The target is an anti-sigma factor from an unclassified Streptomyces, or possibly one domain of it.

Target sequence: MDVLGGLTAAPPKTVIHVEDVEPHEVAPGILRRKLPVTAYARGWLIGFAAGTEWPETDEHPTEERYFVISGEVIDGGERHGPESHVVFAPGSEHRPRTETGARMPGISMLSA

Starting nanobody, numbered sequentially rather than by an antibody scheme: EVQLVESGGGLVQAGGSLRLSCAASGFTFEILLTTWYRQAPGKEREWVAAILDNGATNYADSVKGRFTISRDNSKNTVYLQMNSLKPEDTAVYYCNVNSDGPFSGVNLYWGQGTQVTVSS

The two are predicted to dock like this:
């Protein structure tokens, strides 16, 4: 039984406009917005300034997904432009960077 | 250093009660979800109860009405009150925590478990 499927206290719908969410600089030139959390997932939006790279290997203990909505992310030696949908299995890792800048909303699952 | 410490397990007669604690320390980032799991010998680990950072809770059907999960934010501790215990509740109970991470993801932590034994 999936523990996440039955949280009855959560509202049926949550809507936010991402520009109303305060960004936090998580590394030089890399901004993160915390988007709504449910029992299933933590939402986020990452913005990379041009010429930036995440400073360490980023590990994924749970499934993670992102979409690229603008710019290009270089990840695992591959280039992901707009409308790319990228899925990472639990136990995966990466170290993303960009030459152009990039904006990518995503989710991280709360169970493995 | 992040630590999760379960306590409160023990031996109890059927119909009795126990309160388990999961004390969290060393977390730099927000805790998003705390879940209790249990595993009996020879069985797969099963989900028991969960509490989200906004206070929402849920329970497995097998424990609903008997178990209550709660949180004390001042002590950074999550509790599982277990009432009307049955021999079938015998297991090692594990605390699982998801927290925010420094970048895109989340972090996942497990406690080492506390034994609950319910005698008939």
């Amino acid at each position: 039984m999936d523990v996440l499927g039955g949280l009855t206290a959560a509202p049926p719908k949550t809507v936010i406009h991402v520009e109303d969410v305060e960004p936090h600089e998580v590394a030089p030139g890399i901004l993160r917005r915390k988007l709504p959390v449910t029992a299933y997932a933590r939402g986020w939006l990452i913005g990379f300034a041009a010429g930036t790279e995440w400073p360490e290997t980023d590990e994924h203990p749970t499934e993670e997904r992102y979409f690229v909505i603008s710019g290009e992310v270089i990840d695992g030696g591959e280039r992901h432009g707009p409308e790319s949908h990228v899925v990472f299995a639990p136990g995966s890792e990466h170290r993303p960077r960009t030459e152009t800048g990039a904006r990518m909303p995503g989710i991280s699952m709360l169970s493995a | 250093e992040v630590q999760l410490v379960e306590s409160g397990g023990g031996l109890v007669q059927a119909g009795g009660s126990l309160r388990l604690s999961c004390a969290a320390s060393g977390f730099t980032f927000e805790i998003l979800l705390t879940t209790w799991y249990r595993q009996a010998p020879g069985k797969e680990r099963e989900w028991v109860a969960a509490i989200l950072d906004n206070g929402a809770t849920n329970y497995a059907d097998s424990v609903k009405g008997r178990f209550t999960i709660s949180r004390d934010n001042s002590k950074n501790t999550v509790y599982l009150q277990m009432n009307s215990l049955k021999p079938e509740d015998t297991a090692v109970y594990y605390c699982n925590v998801n927290s925010d991470g420094p970048f895109s993801g989340v972090n996942l932590y497990w406690g080492q478990g506390t034994q609950v034994t319910v005698s008939s």

All structures and binding outcomes here are computed predictions, not measurements.

The first mutant, Ala50→Asp + Phe103→Pro + Ser104→Asp, seems to hurt predicted binding badly. In the starting binder, Ala50 only grazes the target, but Phe103 in CDR3 rests against target Ile46, Phe48 and Trp54, and Ser104 hydrogen-bonds to target Asp58 and Glu64. The mutant has no reliable pose. Plausibly, proline forfeits the aromatic packing while Asp104 is repelled by the acids it faces.

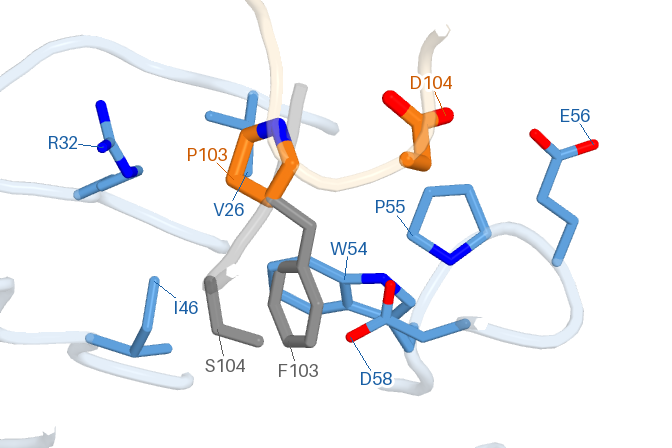
Phe103→Pro + Ser104→Asp near target Arg32, Ile46, Trp54 and Asp58, with old side chains gray, new ones orange and target residues blue. Dashes in these pictures mark polar contacts in a single prediction; the text counts only contacts that most of the models share.

Computationally, the binder carrying Leu33→Tyr + Asn58→Ser + Ser104→Trp binds far less favorably than the working design, which is still the starting sequence. Leu33 in CDR1 originally touches target Leu110, and Asn58 in CDR2 touches target Gly6 and Leu7. No dependable pose emerges. Tryptophan may be too large for the serine's place, although the mutations cannot be separated.

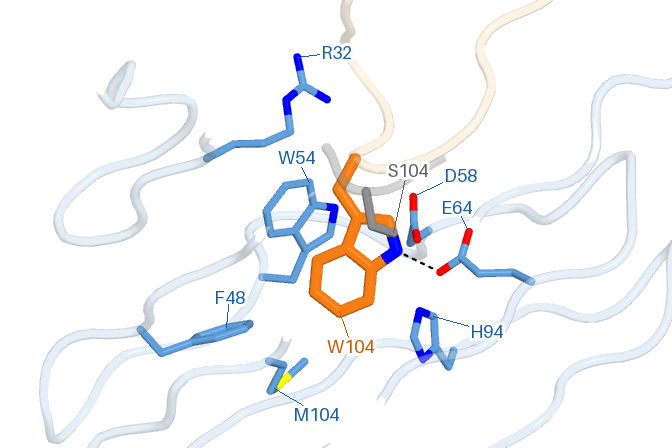
Ser104→Trp near target Phe48, Trp54, Asp58 and Glu64.

Evaluating Leu52→Phe against the target places it below the working design in predicted binding. This CDR2 leucine lies against target Leu7 and Thr38, and the mutant cannot be positioned with confidence. Both side chains are hydrophobic, so the difficulty is probably the size or shape of the ring.

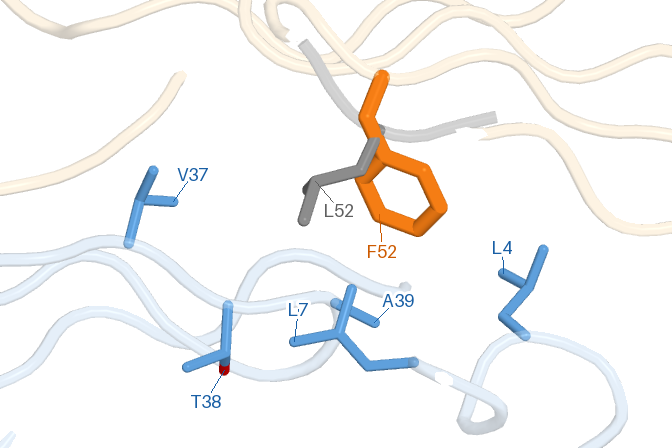
Leu52→Phe near target Leu7, Val37 and Thr38.

Gly101→Lys + Phe103→Ile + Ser104→Phe presumably makes the binder far inferior in modelled binding. Binder Gly101 sits at the edge of target Arg32, where lysine would bring like charges together. Ile103 gives up the ring, and Phe104 has no hydroxyl for the target's acids. Any of these could explain why the pose is unresolved.

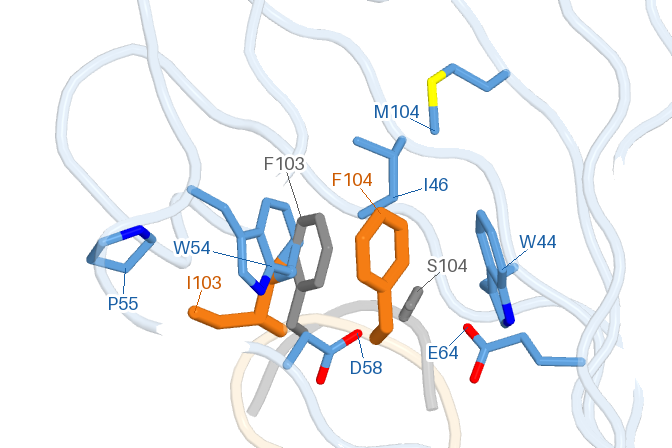
Ser104→Phe + Phe103→Ile near target Trp44, Ile46, Trp54 and Glu64.

With Leu52→Phe + Asn58→Gln + Asp100→Tyr included, the binder is expected to fall far short of the working design. Asp100 in CDR3 forms salt bridges with target Arg32 and Arg42, which neutral tyrosine cannot reproduce. No trustworthy pose remains, and the lost charge may compound the penalty already seen for Phe52.

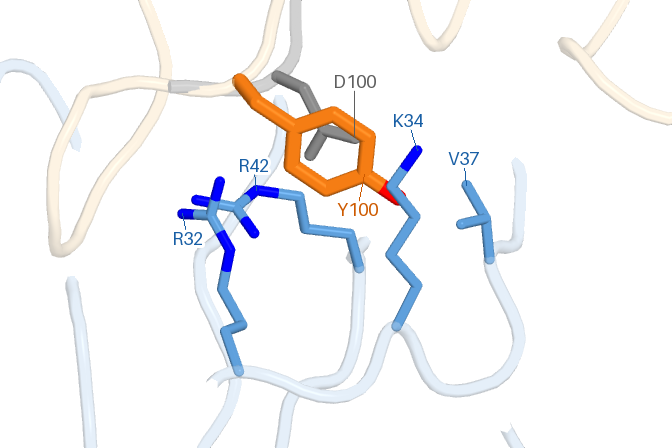
Asp100→Tyr near target Arg32, Lys34 and Arg42.

The Ala56→Lys + Gly101→Tyr + Gly105→His mutant appears to damage predicted binding severely. Binder Ala56 touches target Ala9, while the CDR3 glycines skim target Arg32, with Gly105 also near target Glu64 and Ser108. The mutant's placement is uncertain. Glycines with little contact can still matter, since they leave room and let a loop bend.

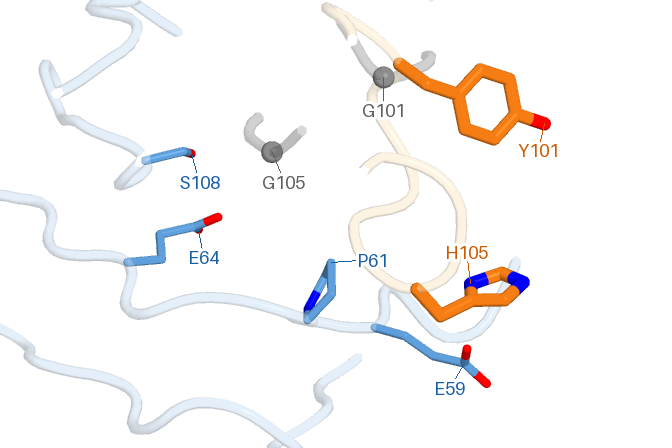
Gly105→His + Gly101→Tyr, laid onto the earlier design's pose, near target Glu59, Pro61, Glu64 and Ser108.

In the computation, Asn58→Gln + Asp100→Tyr + Gly101→Gln binds much less favorably than the working design. It lengthens the binder side chain beside target Gly6 and Leu7, removes the charge that pairs with the target's arginines and replaces the neighboring glycine. Without a credible pose, the individual effects are unknown.

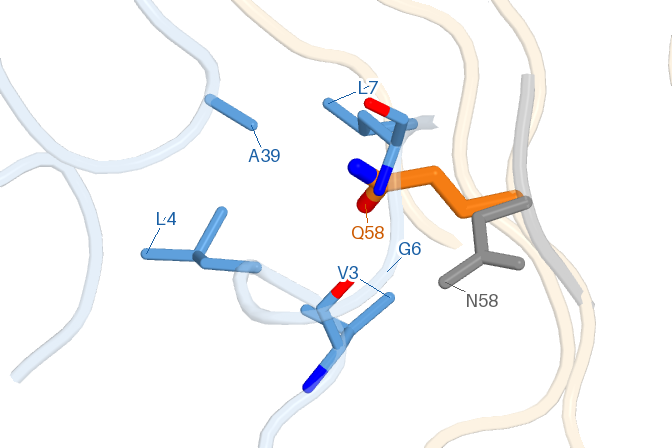
Asn58→Gln, laid onto the earlier design's pose, near target Gly6, Leu7 and Ala39.

Ala56→Val + Val106→Gly + Leu108→Glu ranks below the working design in predicted binding. In CDR3, Val106 lies against target Arg42, Ser108 and Leu110, and Leu108 against target Pro61. The mutant has no settled pose, perhaps because removing one nonpolar side chain and charging the other weakens this patch.

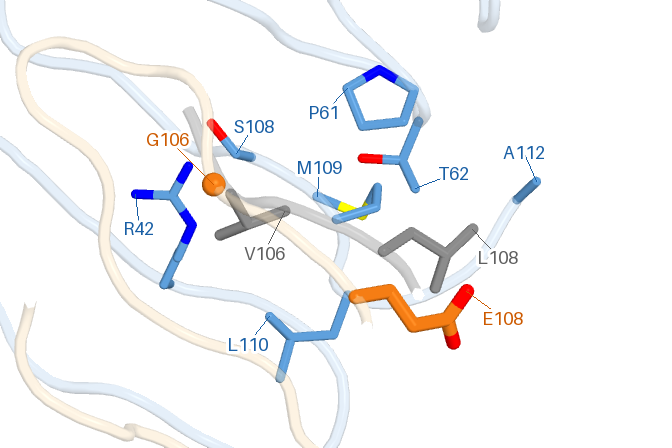
Val106→Gly + Leu108→Glu near target Arg42, Pro61, Ser108 and Leu110.

For binding the target, Gly101→Tyr is predicted to make the binder far inferior. The glycine hardly touches target Arg32, yet this mutation alone leaves the pose undetermined. The loop probably needs glycine's small size or backbone freedom here, which may also bear on the earlier mutants at this position.

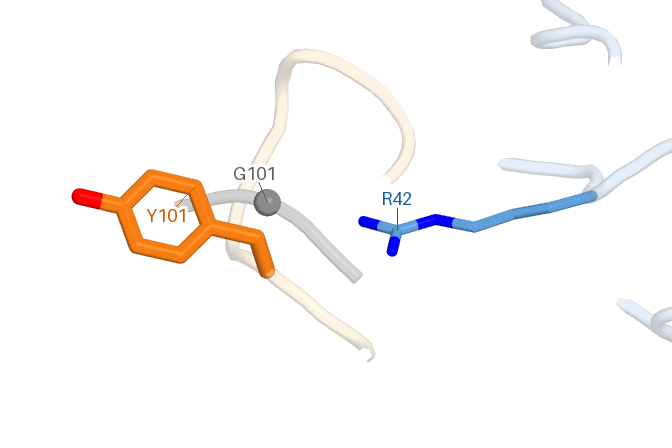
Gly101→Tyr near target Arg42.

As long as Ser104→Thr is included, the binder is expected to outbind the working design. Threonine keeps serine's packing with target Trp44 and its hydrogen bonds to target Glu64 and Ser108, while adding contact with target Ile46. Bonds to target Asp58 and Trp44 drop out, but the backbone of binder Gly101 now bonds to target Arg32. The added methyl group apparently supplies nonpolar contact without sacrificing the hydroxyl. This mutant becomes the working design.

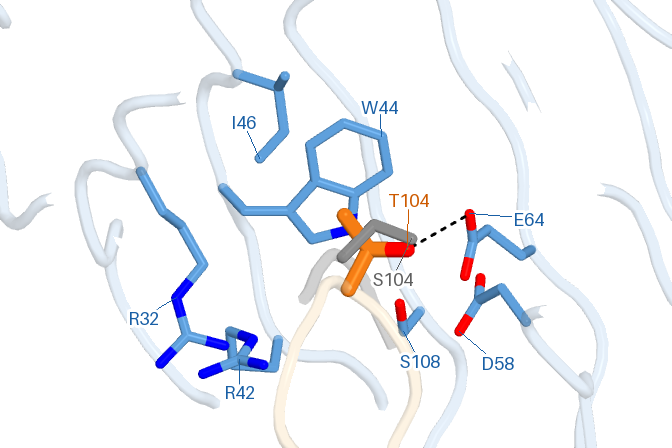
Ser104→Thr near target Trp44, Ile46, Asp58 and Glu64.

The Thr57→Tyr + Asp100→Leu + Val106→Ala mutant seems to hurt predicted binding greatly. Binder Thr57 only brushes target residues 7 to 10, whereas Asp100 now pairs with target Arg32, Lys34 and Arg42, and Val106 touches target Thr62 and Leu110. No reliable pose results. The lost salt bridges are a likely cause, and Tyr57 cannot be judged separately.

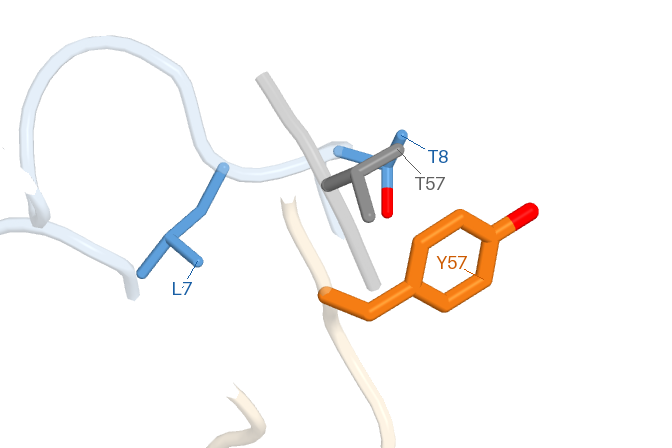
Thr57→Tyr near target Leu7 and Thr8.

Computationally, Asn98→Val + Pro102→Arg + Gly105→Ser binds more favorably than the working design. Val98 retains the contact with target Leu110, now with a nonpolar side chain. The other CDR3 positions previously made only glancing contact. Arg102 forms a salt bridge with target Glu56, and Ser105 hydrogen-bonds to target Arg42, Asp58 and the Glu59 backbone. These polar partners seem to suit the target's acidic stretch, though the credit cannot be divided. All three mutations are carried forward.

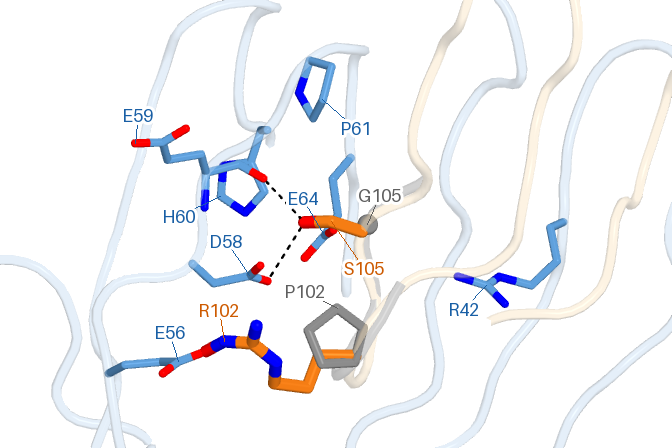
Gly105→Ser + Pro102→Arg near target Arg42, Glu56, Asp58 and Glu59.

Modelling Ser105→Trp against the target places it below the working design. Tryptophan keeps the backbone bond to target Arg42 but merely leans on target Asp58, giving up serine's hydrogen bonds to that residue and target Glu59. The salt bridge from binder Arg102 also disappears, suggesting that the bulky ring disturbs the loop's fit.

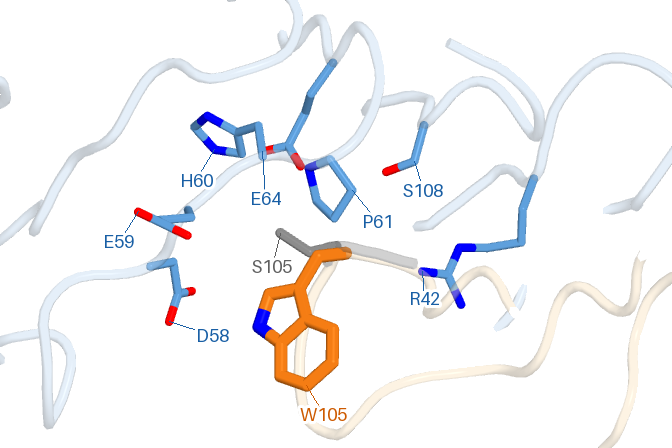
Ser105→Trp near target Arg42, Asp58, Glu59 and His60.

Thr104→Ser presumably leaves the binder inferior to the working design in modelled binding. Both residues hydrogen-bond to target Asp58 and Glu64 in this background, but serine loses the packing with target Ile46 and a backbone bond to target Arg42. The reversal supports a role for threonine's methyl group.

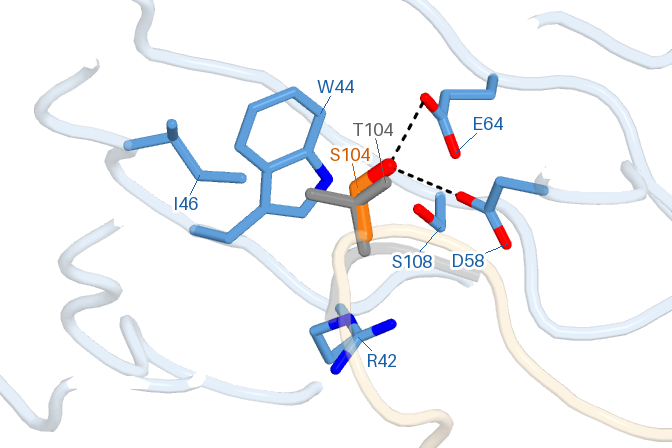
Thr104→Ser near target Trp44, Ile46, Asp58 and Glu64.

With Ala56→Gly included, the binder is expected to track the working design closely. By this stage the CDR2 alanine has no persistent contact with the target, and glycine makes none either, so there is apparently little to lose. The working design keeps alanine.

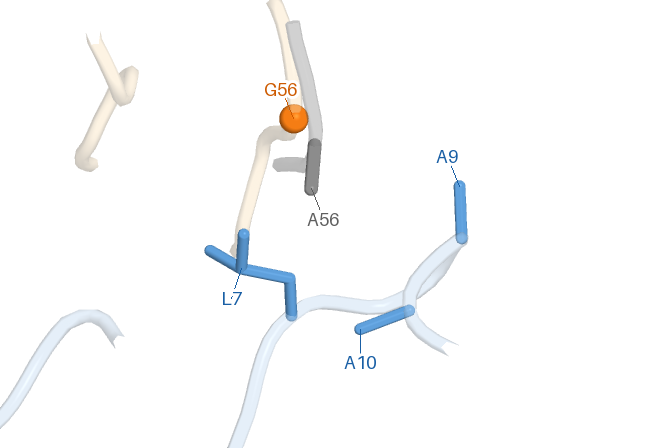
Ala56→Gly near target Leu7, Ala9 and Ala10.

The Leu33→Pro + Thr57→Leu + Gly101→Ser mutant looks very harmful to predicted binding. Binder Leu33 had rested on target Ala39 and Leu110, while Thr57 and Gly101 only grazed target Thr8 and Arg32, respectively. The new pose is uncertain. Proline may distort CDR1, and even serine may be unwelcome in place of Gly101.

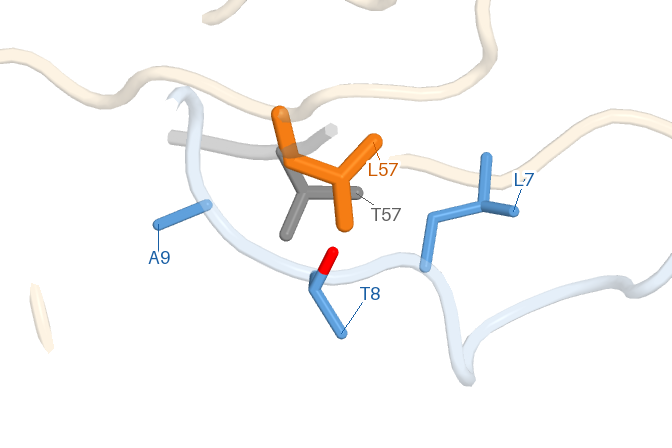
Thr57→Leu near target Leu7, Thr8 and Ala9.

By computation, Ala56→Val + Thr57→Tyr + Ser105→Thr binds more favorably than the working design. CDR2 now engages the target's N-terminal segment. Val56 meets target Ala10, and Tyr57 lies along target Leu4, Leu7, Thr8 and Ala9, pairing backbone to backbone with target Thr8 and Ala10. Binder Gly55 also bonds to the Thr8 backbone. In CDR3, Thr105 trades serine's side-chain hydrogen bonds for packing with target His60 and Pro61. All three mutations are carried forward. Val56 and Tyr57 each appeared in a poorer mutant earlier, which shows how little a combination reveals about any one member.

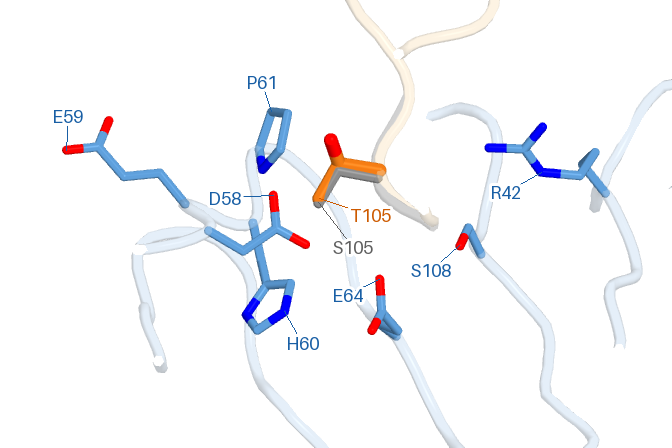
Ser105→Thr near target Arg42, Asp58, His60 and Pro61.

Tyr57→Thr + Asn58→Val + Thr104→Ser falls below the working design in predicted binding. Thr57 still bonds to target Thr8 but loses tyrosine's broad packing and the backbone bond to target Ala10. Val58 only skims target Ala39 and Tyr40, and Ser104 loses contact with target Ile46 and Trp54. Because serine at 104 was already unfavorable alone, the cost of removing the tyrosine remains uncertain.

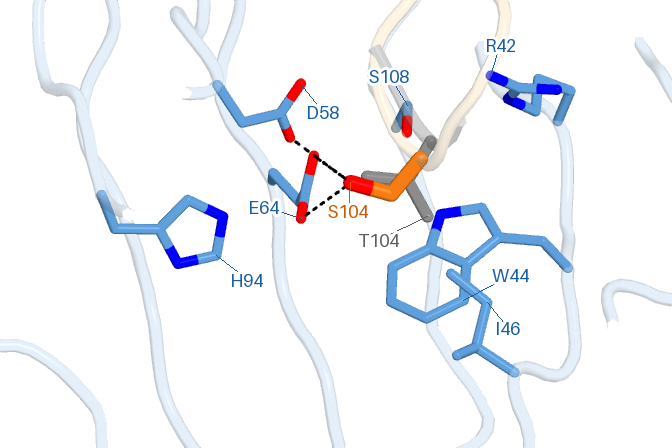
Thr104→Ser near target Trp44, Ile46, Asp58 and Glu64.

The best design overall carries Ala56→Val + Thr57→Tyr + Asn98→Val + Pro102→Arg + Ser104→Thr + Gly105→Thr. It is predicted to bind far better than the starting nanobody, with moderate confidence in the modelled interface.

Final sequence: EVQLVESGGGLVQAGGSLRLSCAASGFTFEILLTTWYRQAPGKEREWVAAILDNGVYNYADSVKGRFTISRDNSKNTVYLQMNSLKPEDTAVYYCNVVSDGRFTTVNLYWGQGTQVTVSS

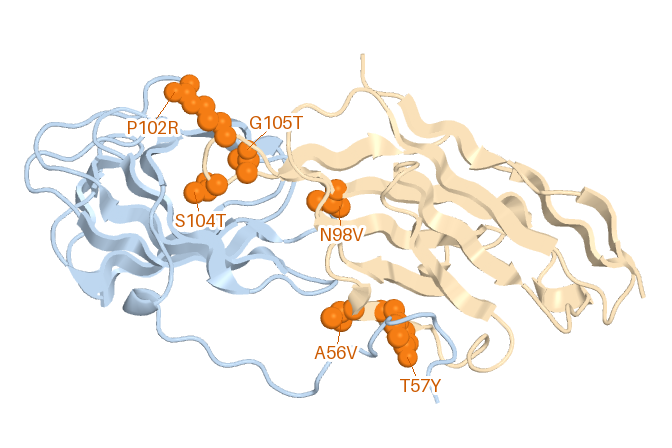
The final complex, with the target pale blue, the binder pale orange and side chains that differ from the start as orange spheres.

The predictions favor an interface carried mainly by the binder's CDR3. They favor an acidic Asp100 facing target Arg32, Lys34 and Arg42, glycine at 101, and an aromatic Phe103 against target Val26, Ala27 and Trp54. At 104, threonine offers both a hydroxyl for target Glu64 and nonpolar contact with target Trp44 and Ile46. Position 105 accommodates a small serine or threonine. Binder Leu33, Val98 and Val106 provide aliphatic cover for target Leu110. Arg102 is retained, although in the final model it bonds to the target's Val26 backbone instead of Glu56.

In CDR2, the predictions favor leucine at 52 beside target Val37 and Thr38, and Val56 with Tyr57 along the target's N-terminal segment, though that pair's benefit was never isolated. Mutations that each lower predicted binding on their own, and are best avoided, are phenylalanine at 52, tyrosine at 101, tryptophan at 105 and a return to serine at 104. Combined mutants also argue, less directly, against neutralizing Asp100, removing the ring of Phe103, or putting a bulky or acidic side chain at 104.